Reshaping a minibinder for MraZ

The starting design is an 86-residue, three-helix minibinder modelled against the transcriptional regulator MraZ from Pseudomonas fluorescens. All structures and effects described here are computed predictions, plausible but untested by experiment.

Target sequence: MFRGANAISLDAKGRLAMPSRYRDELVSRSSGQLIVTIDAVDPCLCVYPLDEWELIETKLRALPSLREENRRLQRLLIGNAVDLELDGSGRFLVPPRLREYAKLDKRAMLVGQLNKFQLWDEDAWNAVSAADLAAIQQPGAMPDELRDLIL

Starting design: GSGLSEEEAEEEEAAEEISEEDEKKWALDQYYAQRGAAIQNQIDMTTLAVYWFKKGGQKEKAKEAKEKLKRLQKELKENKEADKKV

Predicted starting complex, target first:
């Protein structure tokens, strides 16, 4: 399960270094093989370990293909999916078209989302995080599940 | 100049290692980005703590959290200033 937000910078070739905390798990699970695609909801990319992506592909393949909504998801998620591999230094290269979609510049945030990561432009992430923090401070906005936690 | 297609030749050039100078610049940029993000996360958590301590009537803990927030904001400013020199 992947947790936490990690600031990472693009190198001169546009590569990103996977935080060392996650590398051992990614190598042991899928030999450092990743799938990067767009996020259907947020203006960011999704990064999956290959084994997790194969489960998602199985679910997508099982959807009734006659429904337009399902074909749309398949085109967006599978059609934009790119196979990547961590190199010997633990770096990976996101294709320029996907970097353009997420508006990645020199700095990104790699955000653990349990079974996957989201990859955000740093400024876009900071804006969403600030908005989320402000929203949760509204009276009655805290989900009941969180109010029962001992925080 | 190999027997590779234009697309394959472009991929080989893109995979070429970056210079030692560019590696140093990248490592410094990475360091300040990571430090800035860590400080910002503490600011966010401390901001939330101030809110909940005030809601719970814990005035002394809220005061302590506000003081911590001021220190973290100063640290973030200092990190941004050092970052600009990279």
């Amino acid at each position: 399960m992947f947790r936490g937000a990690n600031a990472i910078s693009l190198d001169a070739k546009g590569r990103l270094a996977m935080p060392s905390r996650y590398r051992d798990e990614l190598v042991s699970r899928s030999s450092g093989q990743l799938i990067v695609t767009i996020d259907a909801v947020d203006p960011c990319l999704c990064v999956y370990p290959l084994d997790e992506w194969e489960l998602i592909e199985t679910k997508l393949r099982a959807l009734p293909s006659l429904r337009e909504e399902n074909r749309r998801l398949q085109r967006l998620l599978i059609g934009n999916a790119v196979d990547l591999e961590l190199d010997g230094s633990g770096r990976f290269l996101v294709p320029p078209r996907l970097r353009e979609y997420a508006k990645l510049d020199k700095r990104a945030m790699l955000v653990g989302q349990l079974n996957k990561f989201q990859l955000w432009d740093e400024d876009a992430w900071n804006a969403v995080s600030a908005a989320d923090l402000a929203a949760i401070q509204q009276p009655g906005a805290m989900p009941d599940e969180l109010r029962d936690l001992i925080l | 100049g190999s027997g590779l297609s234009e697309e394959e030749a472009e991929e080989e050039e893109a995979a070429e290692e970056i210079s030692e100078e560019d590696e140093k610049k990248w490592a410094l940029d990475q360091y300040y980005a990571q430090r800035g993000a860590a400080i910002q996360n503490q600011i966010d958590m401390t901001t939330l703590a101030v809110y909940w301590f005030k809601k719970g009537g814990q005035k002394e803990k809220a005061k302590e959290a506000k003081e911590k927030l001021k220190r973290l904001q100063k640290e973030l400013k200092e990190n941004k200033e050092a970052d600009k020199k990279v």

The binder's second helix lies across the target, with Trp26, Asp29 and Gln30 hydrogen bonding to the strand around target Ser9 and its far end resting against target Leu133 and Gln137. The preceding loop meets target Asp11 through Arg15. Each mutant is built on and compared with the working design, the best so far, and swaps are always in the binder.

What happens with glutamine in place of Ala15, tyrosine in place of Gln34 and tyrosine in place of Trp52? Ala15 and Gln34 graze target Lys13 and Ala7, respectively, while Trp52 rests on target Met142.

Prediction: The calculation strongly disfavors this mutant, and the starting design stays. No reliable binding arrangement emerges, so the contacts cannot show which swap is responsible.

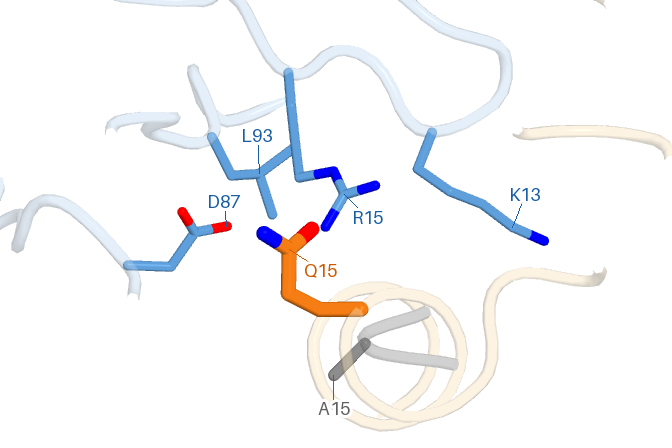
Glutamine in place of Ala15 near target Lys13, Arg15 and Asp87, with the old side chain gray, the new one orange and target residues blue. Each close-up shows one of several predicted models, with close polar atoms joined by dashes; some don't hold up in repeat predictions, and the text doesn't count them.

What about glutamine in place of Glu11, leucine in place of Ile18 and asparagine in place of Asp44? Glu11 has no lasting contact, Ile18 lies against target Asp11 through Lys13, and Asp44 touches target Leu133.

Prediction: This is a better predicted binder and becomes the working design. Leu18 and Asn44 keep the old contacts, while Gln11 meets target Leu93 and hydrogen bonds to its backbone. Binder Glu10 also reaches the target, so engaging the first helix may explain the gain, though no swap is isolated.

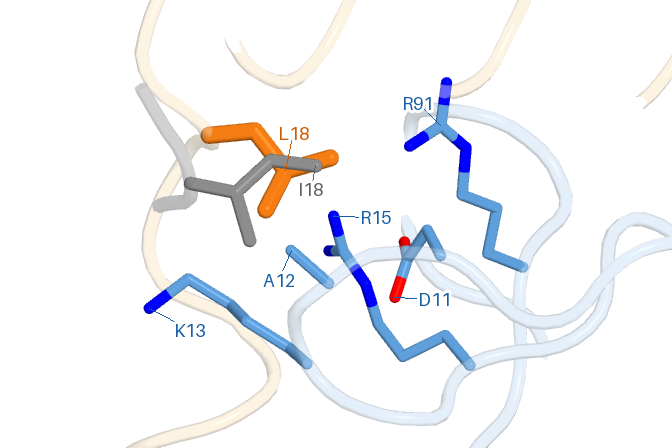
Leucine in place of Ile18 beside target Asp11, Ala12 and Lys13.

How does tryptophan in place of Glu7 fare? The glutamate, on the first helix, only brushes target Pro95.

Prediction: Predicted affinity is slightly higher, and the swap is kept. Trp7 covers target Val82, Leu84, Leu93, Val94 and Pro95 and hydrogen bonds to the backbone of target Asp83. Its broad ring probably suits this nonpolar patch, although binder Glu10 loses contacts, which may limit the gain.

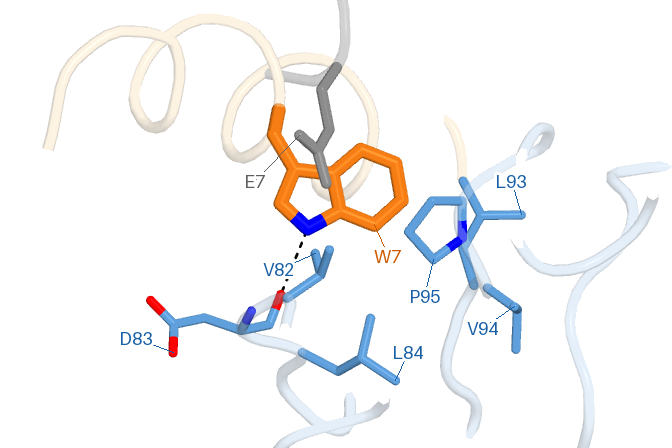
Tryptophan in place of Glu7 among target Val82, Asp83, Leu84, Leu93 and Pro95.

What follows from tyrosine in place of Leu48? This second-helix leucine nestles against target Leu133 and Ile136.

Prediction: The swap is expected to hurt slightly, so leucine stays. Tyrosine only skims those residues and target Gln137, suggesting that its rigid, polar-tipped ring fits this helical surface less well.

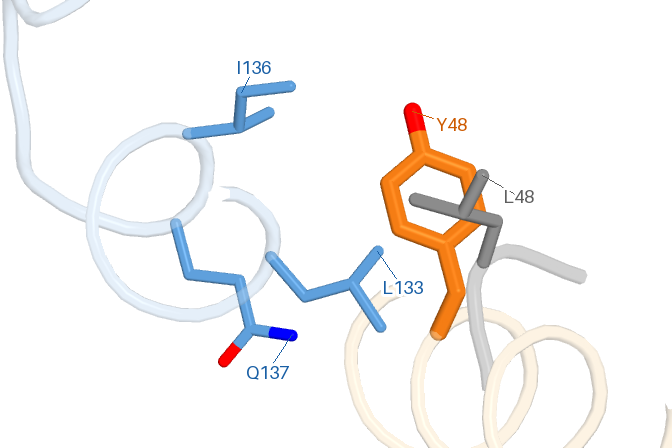
Tyrosine in place of Leu48 near target Leu133, Ile136 and Gln137.

What does isoleucine in place of Trp7 do? The tryptophan spans the nonpolar patch around target Leu84 and Pro95.

Prediction: The mutant is a poorer predicted binder and is set aside. Ile7 makes no lasting contact. Being nonpolar is apparently not enough, since isoleucine lacks both tryptophan's reach and its hydrogen-bonding ring nitrogen.

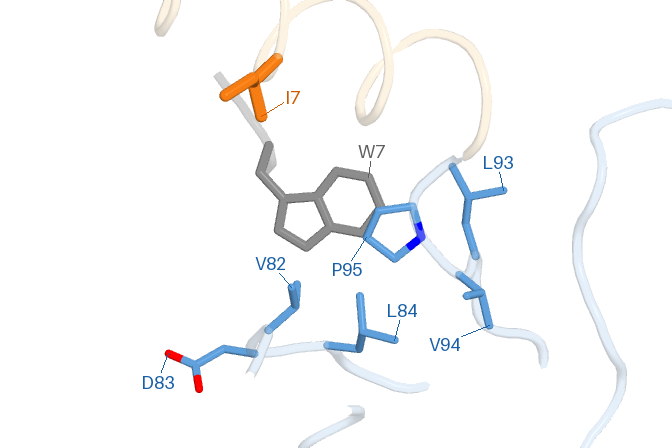
Isoleucine in place of Trp7 near target Val82, Leu84, Leu93 and Pro95.

What comes of alanine in place of Glu10 and serine in place of Asp83? Glu10 grazes target Leu93, and the binder's Asp83, on the third helix, forms a salt bridge with target Arg107.

Prediction: The pair is slightly favored by the calculation and carried forward. Ala10 still grazes target Leu93, binder Gln11 settles against that residue, and Ser83 hydrogen bonds to target Arg107. Trimming position 10 may make room for its neighbor, but the two effects cannot be separated.

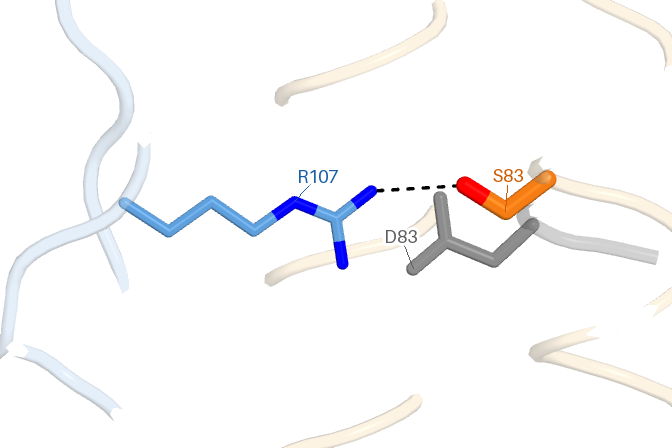
Serine in place of binder Asp83 beside target Arg107.

How about asparagine in place of Gln40 with phenylalanine in place of Tyr51? On the second helix, Gln40 brushes target Asn126 and Tyr51 leans on target Gln137.

Prediction: Predicted affinity is about the same, and neither swap is kept. Both new residues retain the old contacts, as their similar chemistry would suggest.

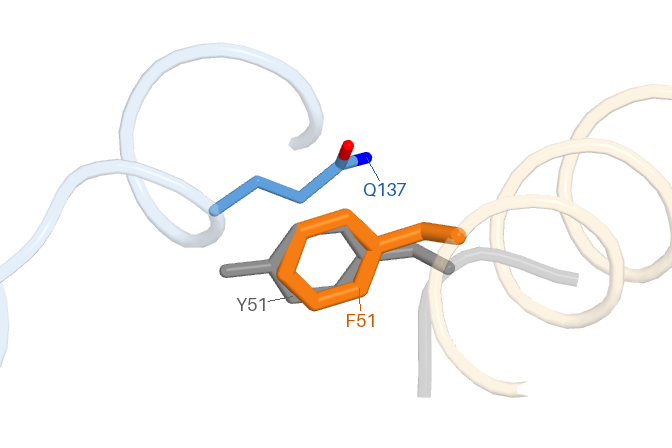
Phenylalanine in place of Tyr51 beside target Gln137.

And asparagine in place of Gln40 alone, where the glutamine just reaches target Asn126?

Prediction: The swap is predicted to be harmless but brings no gain, so it is left out. The shorter amide makes the same glancing contact, which probably contributes little.

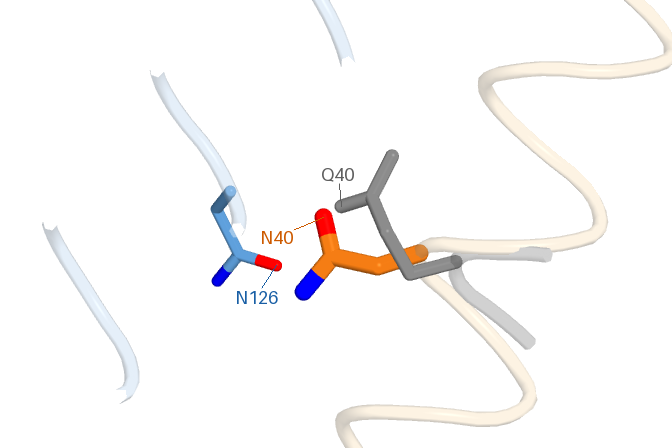
Asparagine in place of Gln40 near target Asn126.

What happens with glycine in place of Glu16? This loop glutamate forms a salt bridge with target Lys13.

Prediction: The swap is expected to help slightly and joins the working design. The salt bridge goes, but the backbone of Gly16 hydrogen bonds to target Lys13 and Arg15, and that of binder Glu17 to the same lysine. Glycine's flexibility may let the loop fit more closely.

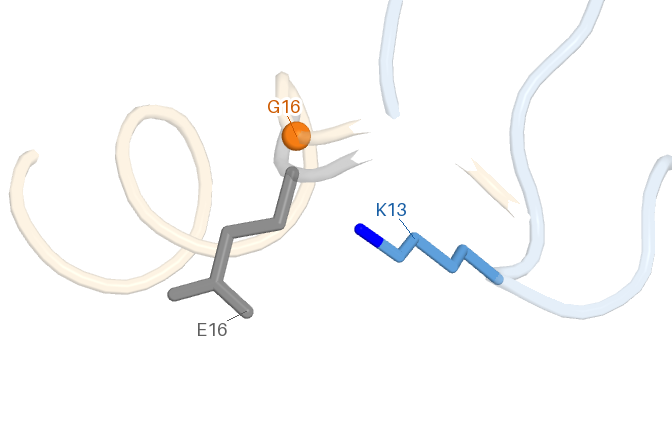
Glycine in place of Glu16 beside target Lys13.

What of glutamate in place of Asp22, asparagine in place of Gln40 and alanine in place of Lys77? Asp22 touches target Ala12, Gln40 grazes target Asn126, and Lys77 has no regular partner on the target.

Prediction: The calculation has no real preference, and the working design stands. These positions behave as before. Binder Trp7 and Gln11 lose hydrogen bonds to the target backbone, perhaps offset by new contacts with target Val94 and Pro96.

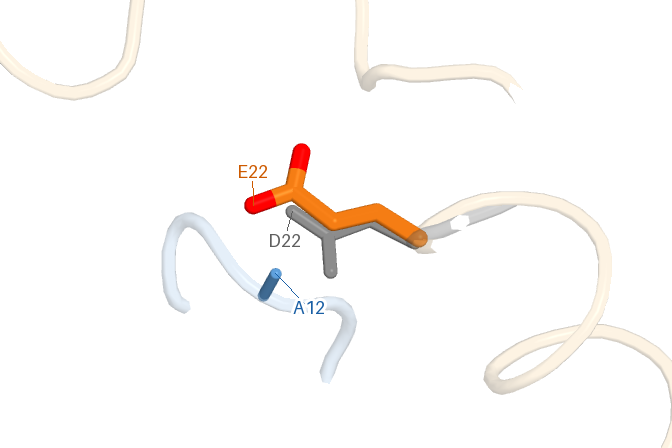
Glutamate in place of Asp22 beside target Ala12.

What does phenylalanine in place of Tyr51 do by itself? The tyrosine lies against target Gln137.

Prediction: Predicted affinity hardly moves, and tyrosine stays. Phe51 keeps that contact and adds target Met142, while binder Leu48 shifts from target Leu133 to Leu151. The hydroxyl seems dispensable.

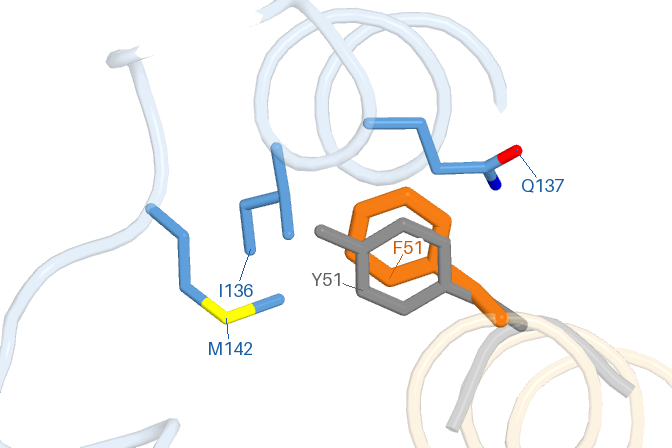
Phenylalanine in place of Tyr51 near target Ile136, Gln137 and Met142.

What if glutamate in place of Asp22, asparagine in place of Gln40 and phenylalanine in place of Tyr51 come together? The old residues meet target Ala12, Asn126 (lightly) and Gln137, respectively.

Prediction: The combination is expected to make little difference and is not adopted. Each position keeps its partner, suggesting that all three tolerate conservative swaps.

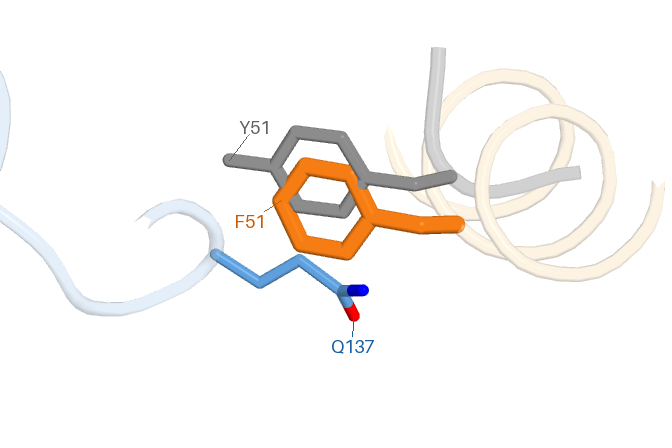
Phenylalanine in place of Tyr51 next to target Gln137.

How do glutamate in place of Trp7, tyrosine in place of Asn44 and aspartate in place of Ser83 fare? Trp7 covers the nonpolar patch, Asn44 touches target Leu133, and Ser83 hydrogen bonds to target Arg107.

Prediction: Together they are predicted to be harmful and are dropped. Tyr44 keeps the old contact, and binder Asp83 regains its salt bridge. Glu7 pairs with target Arg97 but covers less of the patch, and binder Gln11 loses its bonds to the backbone of target Asp83 and Glu85. A loosened first helix is a plausible cause.

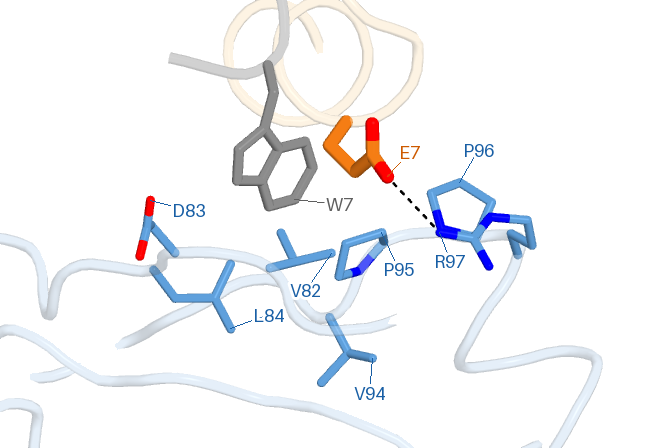
Glutamate in place of Trp7 near target Val82, Pro95 and Arg97.

What results from serine in place of Trp7, lysine in place of Gln34 and phenylalanine in place of Trp52? Trp7 sits on its patch, Gln34 rests against target Ala7, and Trp52 now skims target Leu151.

Prediction: Predicted affinity is far lower, and nothing is kept. Ser7 reaches only target Pro95, Lys34 merely grazes target Ala7, and Phe52 lies against target Leu151. Uncovering the patch probably contributes, but the other swaps may too.

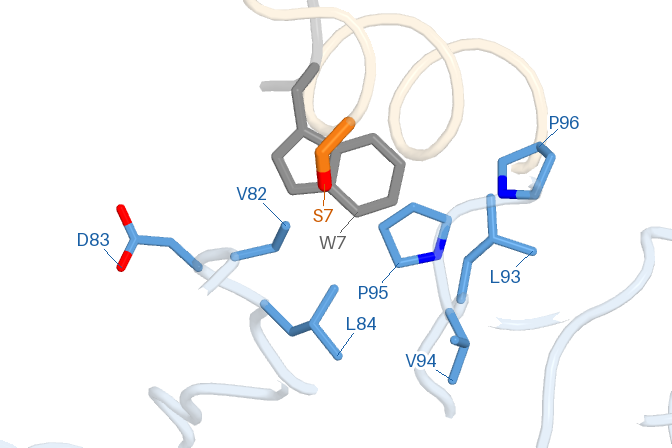
Serine in place of Trp7 near target Val82, Leu84, Leu93 and Pro95.

What about glutamine in place of Ala33? This small second-helix residue sits against target Arg107.

Prediction: The mutant is neither favored nor disfavored by the calculation, so alanine remains. Gln33 adds hydrogen bonds to the backbone of target Ile8, Ser9 and Ala108, but binder Asp29 loses its bonds to target Ser9 and Arg107. The new contacts appear simply to displace existing ones.

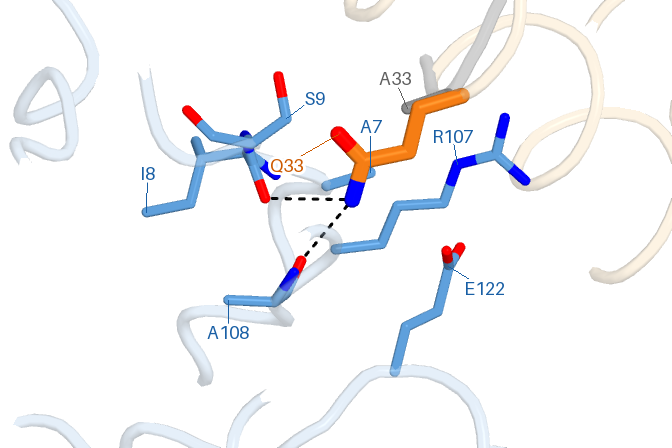
Glutamine in place of Ala33 among target Ile8, Ser9, Arg107 and Ala108.

What happens with glutamate in place of Trp7, methionine in place of Gln11 and aspartate in place of Gln58? Trp7 covers the patch, Gln11 touches target Leu93 and bonds to the backbone of target Asp83 and Glu85, and Gln58, in a loop, has no lasting contact.

Prediction: This is a poorer predicted binder, and the working design stands. Glu7 meets target Pro95 and Arg97, Met11 touches target Leu93 without the hydrogen bonds, and Asp58 remains unengaged. The loss probably arises in the first helix, from either or both swaps there.

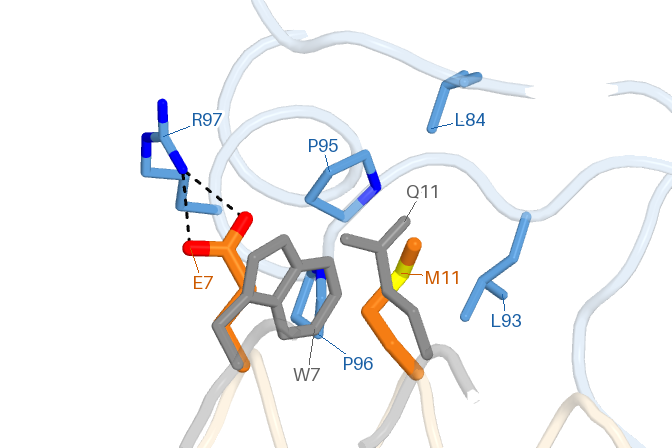
Glutamate in place of Trp7 and methionine in place of Gln11 near target Leu93, Pro95 and Arg97, with the old binder laid onto the new pose.

The best design overall carries Trp7, Ala10, Gln11, Gly16, Leu18, Asn44 and Ser83. It is a far better predicted binder than the start, with moderate confidence in its modelled interface.

Final design: GSGLSEWEAAQEEAAGELSEEDEKKWALDQYYAQRGAAIQNQINMTTLAVYWFKKGGQKEKAKEAKEKLKRLQKELKENKEASKKV

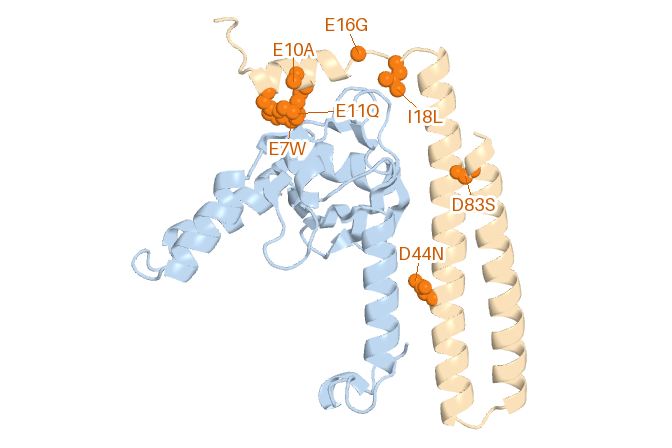
The final complex, with the target pale blue, the binder pale orange and side chains that differ from the start as orange spheres.

The predictions favor a first helix anchored by tryptophan at position 7, over target Val82, Leu84, Leu93 and Pro95, followed by a flexible glycine at loop position 16. A hydrogen-bonding amide at 11 also looks useful, though it is never swapped alone. On the second helix, Trp26, Asp29 and Gln30 hold the strand around target Ser9, while binder Glu23 and Asp29 pair with target Arg91 and Arg107. These positions are never varied, so only their contacts argue for them.

Leucine is slightly preferred to tyrosine at binder position 48, while 22, 40 and 51 accept close relatives. The predictions argue against smaller or charged replacements for Trp7, even when a salt bridge results. They also suggest caution in changing Gln34 and Trp52 together, since both of the largest predicted losses include swaps at that pair.